The target was a DUF192 domain-containing protein from a Candidatus Woesearchaeota archaeon.

Target sequence: MITNETKSKVLAKDVIICDNVWLSMRGLMFRKELQKGQALLIDLHKDRSAGIHMFFVNFPIDVIWLNSEKLVVESIEDVKPFTLKDPKKFARYILELPKGTLKQKPVSFGDRFTFGLR

Starting nanobody sequence: EVQLVESGGGQVETGGSLRLSCQASGSLSSIFLVAWFRQRPGKEREFVATILVGDGITTYGSSVKGRFTISRDNAKSTVYLQMNSLKPEDTAVYYCYARQGYDSSWGQGTQVTVSS

The two are predicted to dock like this:
């Protein structure tokens, strides 16, 4: 479960975890569109300058970058297929959500998130 | 970090062909994907083509589909972009991009100029 603790909002209950380099590189490639309440969570294992790619991802998404303290450092709504998005800051976690999630449940820089990495 | 060197750019007339090369440091087998992007004058960098190195699956931008072909030669650690039926609107700096593990790299770019 992915929760914005600062705003007391649950963003996702069904989470796909990418905790190794192979899963992280594939991400949402060749998958069906994310449904409401679903998310993909990438753990990069330390703060790094790591962007996302939308190659072979045929639907738009919303994206949140979190640092090692699980604080929001950047977010982007409506990331389109065939694009690259690089964060301006280092992050450890990348959270990929259905398009529209951030419109309904906005985040601010420094918001604290909670989630398990099992 | 993988280093990428593009070559094969130049000047060509409308309807002509060019083949761009993107040579990677080390083995292509360590690279997840390679993509070509281009930046036309006064425009943002845009997607052209990509190949998954492991299985050879490709996709193309709509403006180049049917005219451009991306391919790889693992023995030479090189990815190619064959550009056929070139148009003046294909004039741009072409950049090679690669993802390897958590890292990504860009080449320095090669100029393609298509004259009327």

All structures and outcomes here were predicted rather than measured, and real binding may differ.

The first trial made Y97K+Y102D in CDR3 of the starting design, the initial reference. Binder Y97 lay against target F55 and L84, while Y102 touched target V21, L44 and R48 and hydrogen-bonded to the V21 backbone. The variant scored far below the reference and could not be placed reliably on the target. Putting charges against largely nonpolar surfaces was probably costly, though either mutation could have been responsible.

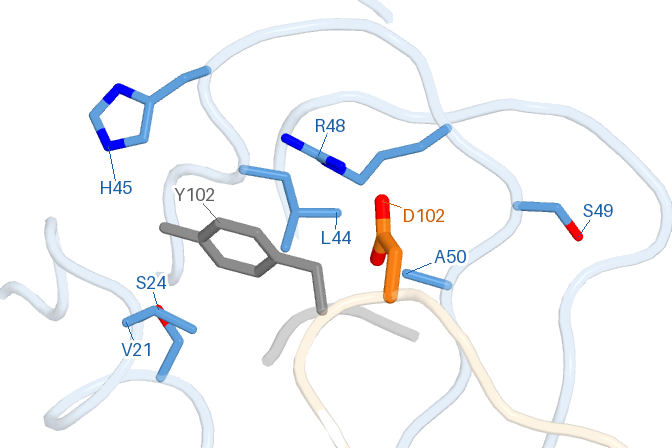
Y102D laid onto the earlier pose, with the old side chain gray, the new one orange, and target residues including V21, L44 and R48 blue. The close-ups each come from a single predicted structure, whose polar contacts are dashed; the text follows the consensus of the predictions, so the two can differ.

Next came F32M+Y102F. In CDR1, F32 covered target M25, R26 and M29, and Y102 held its hydrogen bond to target V21. This pair scored below the reference. M32 kept only M25, and F102 lay against target S24, L44 and R48 without the hydrogen bond. A new salt bridge from binder D55 to target R26 apparently did not make up for the losses.

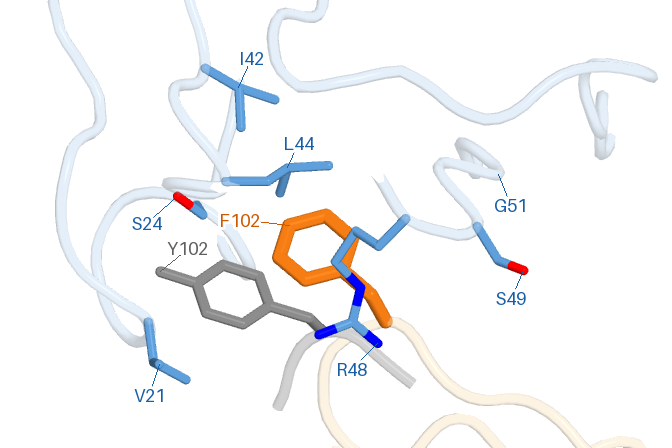
Y102F beside target V21, S24, L44 and R48.

R99L replaced a CDR3 arginine that rested on target H53. It scored above the starting design and became the reference. The leucine kept H53 and also reached target M25, suggesting that a compact nonpolar side chain suited this spot better than a long, charged one.

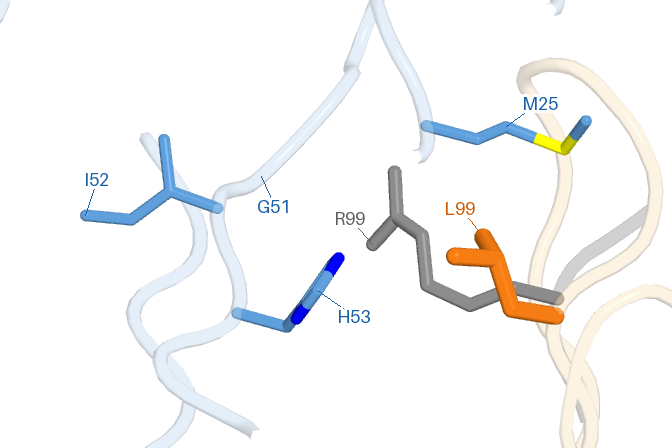
R99L with target M25 and H53.

In CDR2, T59L altered a threonine lying against target F56 and F82. The result was about level with the reference, and the mutation was not kept. L59 added target F55 to its neighbours while binder Y97 lost touch with that ring, so the changes may have cancelled.

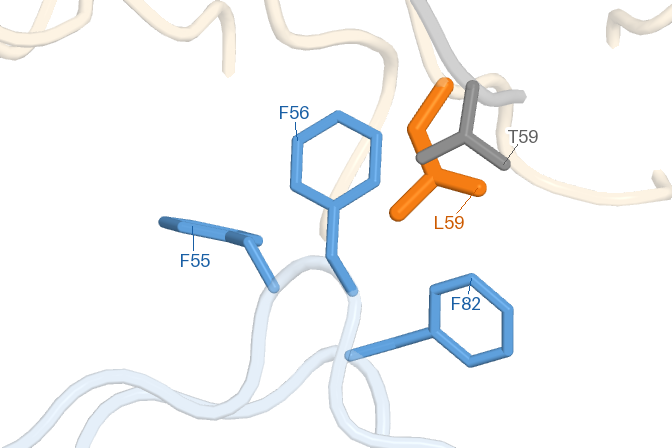
T59L near target F55, F56 and F82.

I57V+G101S shortened a CDR2 residue that sat on target F56 and added a side chain where CDR3 grazed target V21 and M25. Together they scored below the reference. V57 still met F56 and S101 remained at the fringe, so the contacts offered no explanation.

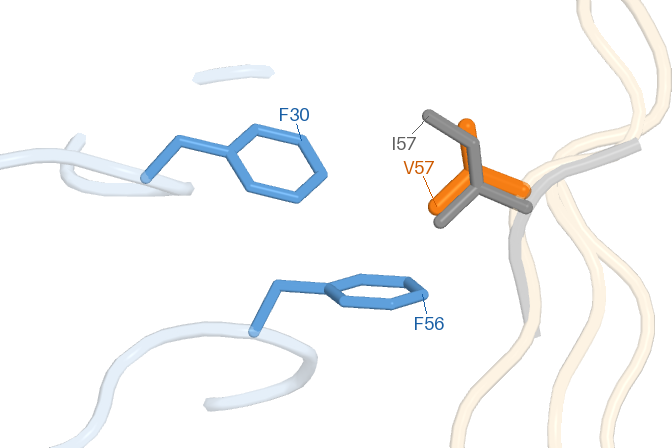
I57V next to target F30 and F56.

L33I+Y102F changed the CDR1 leucine on target F55 and removed the hydroxyl from the tyrosine beside target V21, L44 and R48. The variant scored on a par with the reference, which stayed in place. I33 gained target M29, and F102 added target S24 but lost the hydrogen bond, while binder L99 slipped off target M25. The hydrogen bond thus seemed dispensable here, perhaps because new packing offset its loss.

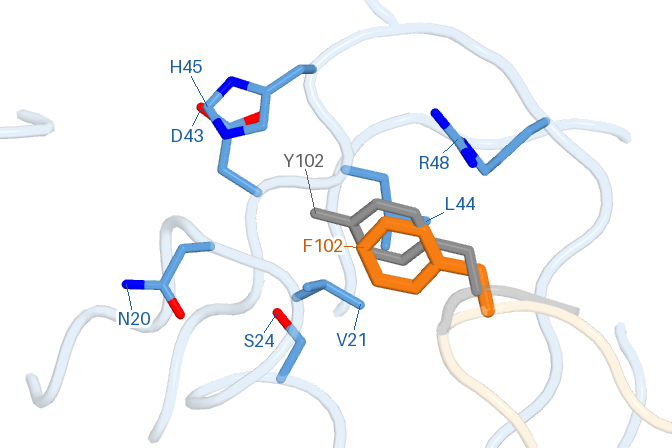
Y102F among target V21, S24, L44 and R48.

The next trial was L52F+Y97N. In CDR2, L52 nestled among target M29, F30 and F56, and in CDR3, Y97 met target F55 and L84. The design fell far below the reference, with no dependable binding mode predicted. The added ring may have crowded its site, or the small polar asparagine may have left a hydrophobic patch uncovered.

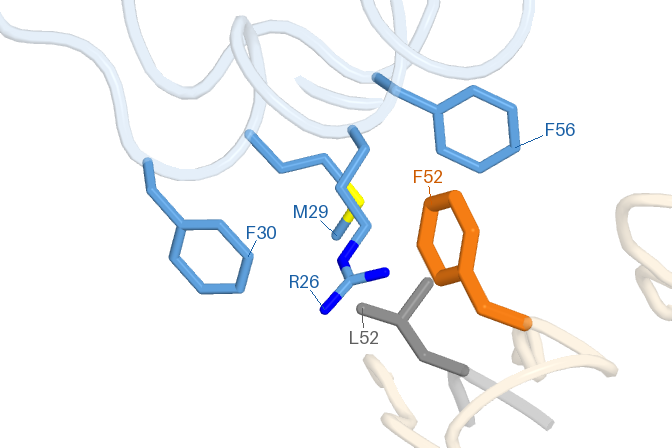
L52F with target M29, F30 and F56.

T59I returned to the threonine on target F56 and F82, and scored below the reference. Isoleucine touched the same residues, leaving the cause unclear. Since leucine had not helped either, extra hydrophobic bulk seemed to offer nothing at this position.

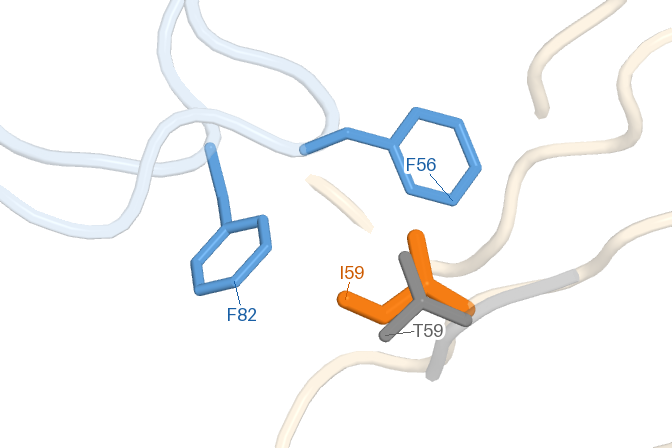
T59I alongside target F56 and F82.

I57F+Y102Q put a ring where isoleucine met target F56 and took one away beside target V21, L44 and R48. It came in below the reference. F57 added target F30, but Q102 lost R48 and the hydrogen bond, and binder L99 lost target M25. Binder D103 formed a salt bridge with R48, which may have been a poor substitute for the tyrosine's packing.

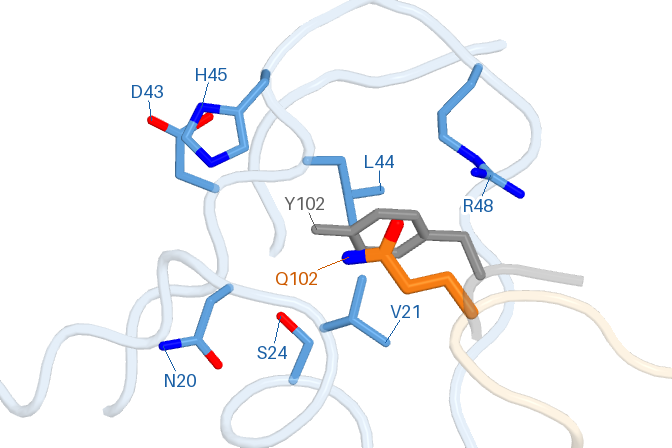
Y102Q near target V21, L44 and R48.

L99W enlarged the CDR3 leucine that touched target M25 and H53. This single mutation scored far below the reference. Tryptophan kept both neighbours and binder L33 gained H53, but binder Y102 lost its hydrogen bond to target V21. The bulky indole probably shifted CDR3, disturbing more than its own site.

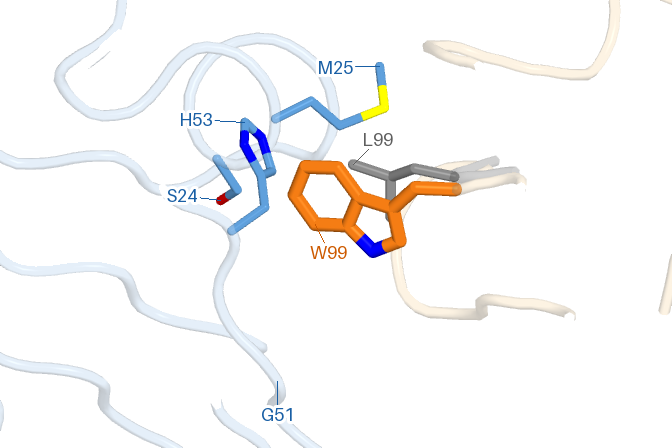
L99W beside target M25 and H53.

F32I+Y97F altered two binder aromatics: F32, which in this reference spanned target W22, M25, R26 and M29, and Y97, on target F55 and L84. The pair landed far below the reference. I32 retained only M25, whereas F97 kept the tyrosine's partners. That pointed toward lost coverage of the target helix, although a role for the Y97 hydroxyl could not be excluded.

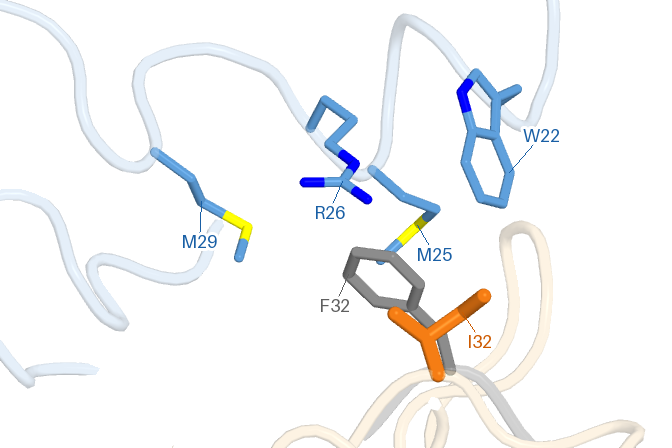
F32I with target W22, M25, R26 and M29.

Y102V changed only the tyrosine that lay across target V21, L44 and R48. It scored below the reference. Valine reached just L44 and made no hydrogen bond, and binder L99 lost target M25. The salt bridge from binder D103 to R48 reappeared, but valine was probably too short to span this patch.

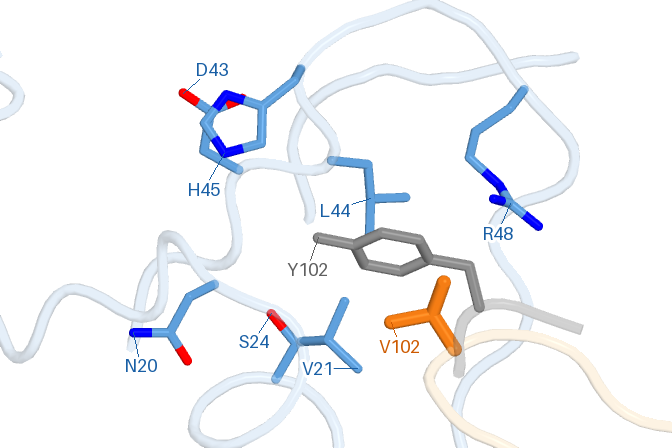
Y102V next to target V21, L44 and R48.

F32M+L52S replaced the ring on target W22, M25, R26 and M29 together with the leucine on target M29, F30 and F56. The combination scored far below the reference. M32 let go of R26, and S52 held only F56. Both original side chains had met M29, so the mutations likely thinned one continuous hydrophobic cluster.

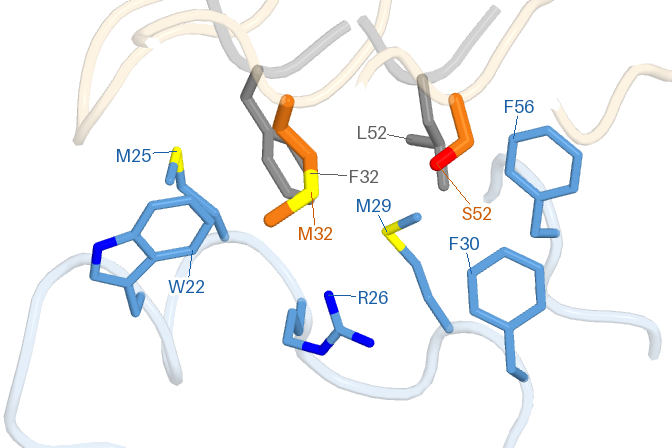
F32M+L52S with target W22, M25, R26, M29, F30 and F56.

I57L+Y102F made conservative swaps at the isoleucine on target F56 and the tyrosine bonded to target V21. The variant ended up below the reference. L57 added target F30 and F102 added target S24, but the hydrogen bond was gone. Because Y102F had been tolerated alongside L33I, the altered shape at binder position 57 may have contributed.

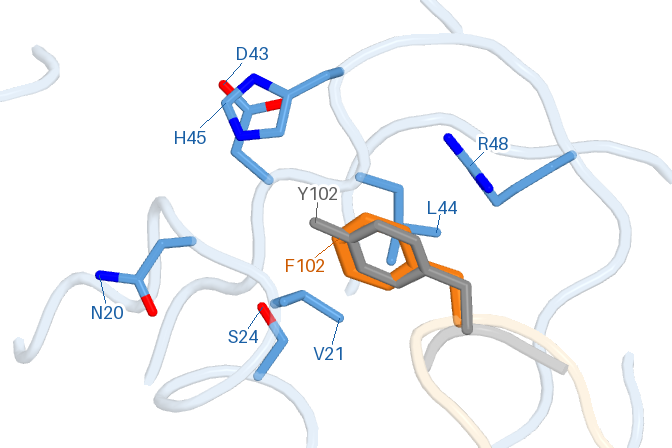
Y102F alongside target V21, S24, L44 and R48.

Both mutations in L52I+T58M lay in CDR2, where L52 contacted target M29, F30 and F56 and T58 only brushed F56. This design scored above the reference and replaced it, with R99L retained. I52 had the same partners, M58 stayed peripheral, and binder L99 lost target M25, so the contacts did not explain the gain. Either mutation might have subtly improved the fit or the loop's conformation.

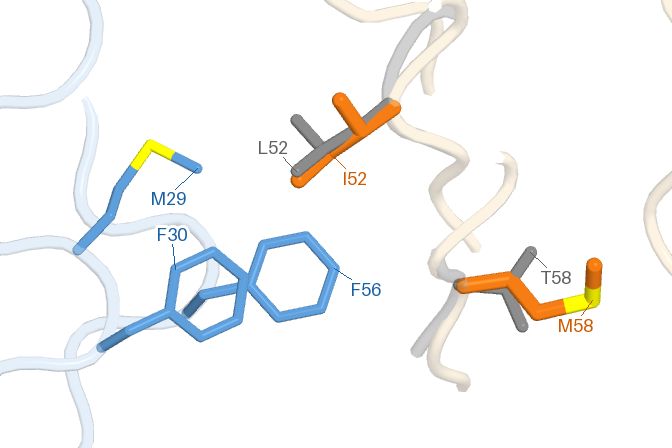
L52I+T58M near target M29, F30 and F56.

I52S+Y102D then changed the new isoleucine on target M29, F30 and F56, and the tyrosine on target V21, L44 and R48. It scored far below the reference, and no convincing complex emerged. Small polar or charged side chains presumably removed hydrophobic support from two separate parts of the interface.

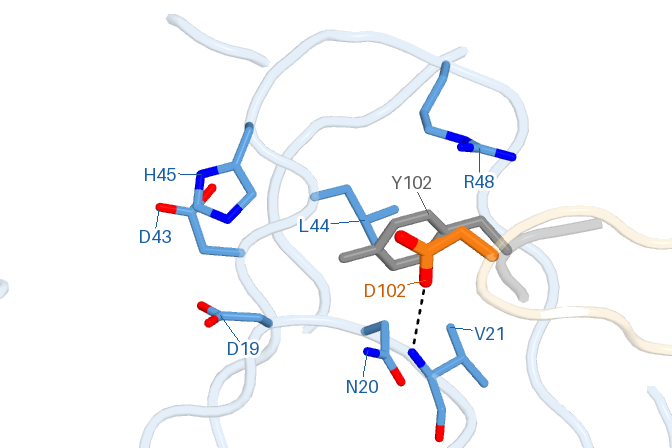
Y102D among target V21, L44 and R48.

In CDR3, L99I+S104K altered a leucine that now touched only target H53 and a serine with no stable target contact. Scoring above the reference, the pair was carried forward. I99 met target M25, H53 and F55, while K104 lay against target G51 and hydrogen-bonded to its backbone. Isoleucine's branching may have fitted better, and lysine's length probably brought a new partner within reach, but their contributions were not separated.

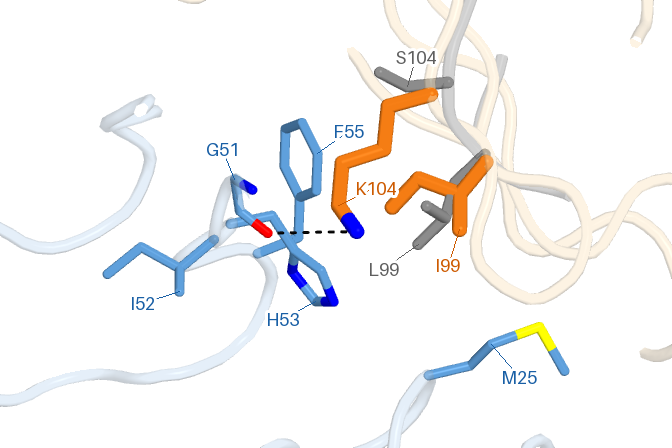
L99I+S104K with target M25, G51, H53 and F55.

T50Y+Y97F changed the CDR2 threonine against target F55 and F56, along with the CDR3 tyrosine against target F55 and L84. The variant dropped far below the reference, and its position on the target was uncertain. Tyrosine may have been too large for the threonine's space, although Y97F had also featured in an earlier large decline.

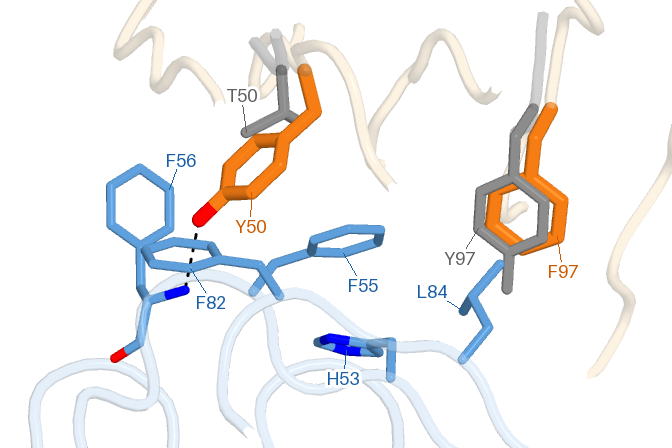
T50Y+Y97F beside target F55, F56 and L84.

L33M+I99S replaced the CDR1 leucine on target F55 and the CDR3 isoleucine on target M25, H53 and F55. It scored far below the reference. M33 spread to target M29 and F56, but S99 made no lasting contact and binder T50 lost F55. The gap left by isoleucine was a plausible cause, though methionine may also have disturbed the packing around F55.

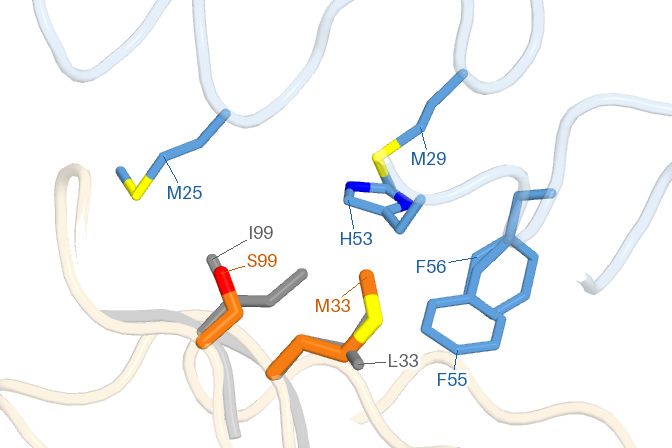
L33M+I99S with target M25, M29, H53, F55 and F56.

The best design overall carried L52I+T58M+R99I+S104K relative to the starting nanobody. It scored far above the start, and its interface was predicted with confidence.

Final sequence: EVQLVESGGGQVETGGSLRLSCQASGSLSSIFLVAWFRQRPGKEREFVATIIVGDGIMTYGSSVKGRFTISRDNAKSTVYLQMNSLKPEDTAVYYCYAIQGYDKSWGQGTQVTVSS

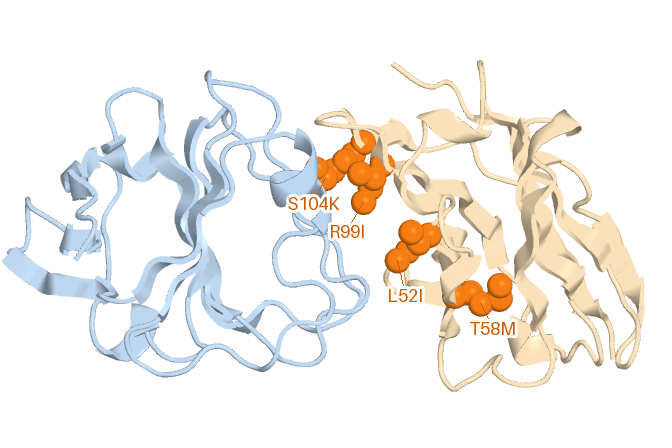
The final complex, with the target pale blue, the binder pale orange and the side chains that differ from the start as orange spheres.

The predictions favored a close hydrophobic fit around target F55 and F56. Binder L33, A35, T50, Y97 and I99 surrounded F55 with framework F37 and F47, while I52, I57 and T59 lined F56 and framework W106 covered target L84. Binder position 99 did best with a medium aliphatic side chain, leucine over arginine being the only gain isolated by a single mutation, and the best designs also kept leucine or isoleucine at 52. They retained F32 across target M25, R26 and M29, and Y102 against target V21, L44 and R48, where phenylalanine was tolerated in one pairing. Binder Y102 and K104 supplied hydrogen bonds to the target backbone.

On the binder, the predictions argued against tryptophan at 99, valine at 102 and isoleucine at 59. With less certainty, since the mutations came in pairs, they also disfavored small polar residues at 52, 99 or 102, a large ring at 50, and the tested replacements of F32, I57 and Y97. New salt bridges did not rescue designs that had lost aromatic packing, so the favored approach was to preserve those rings and refine the shape of the aliphatic side chains between them.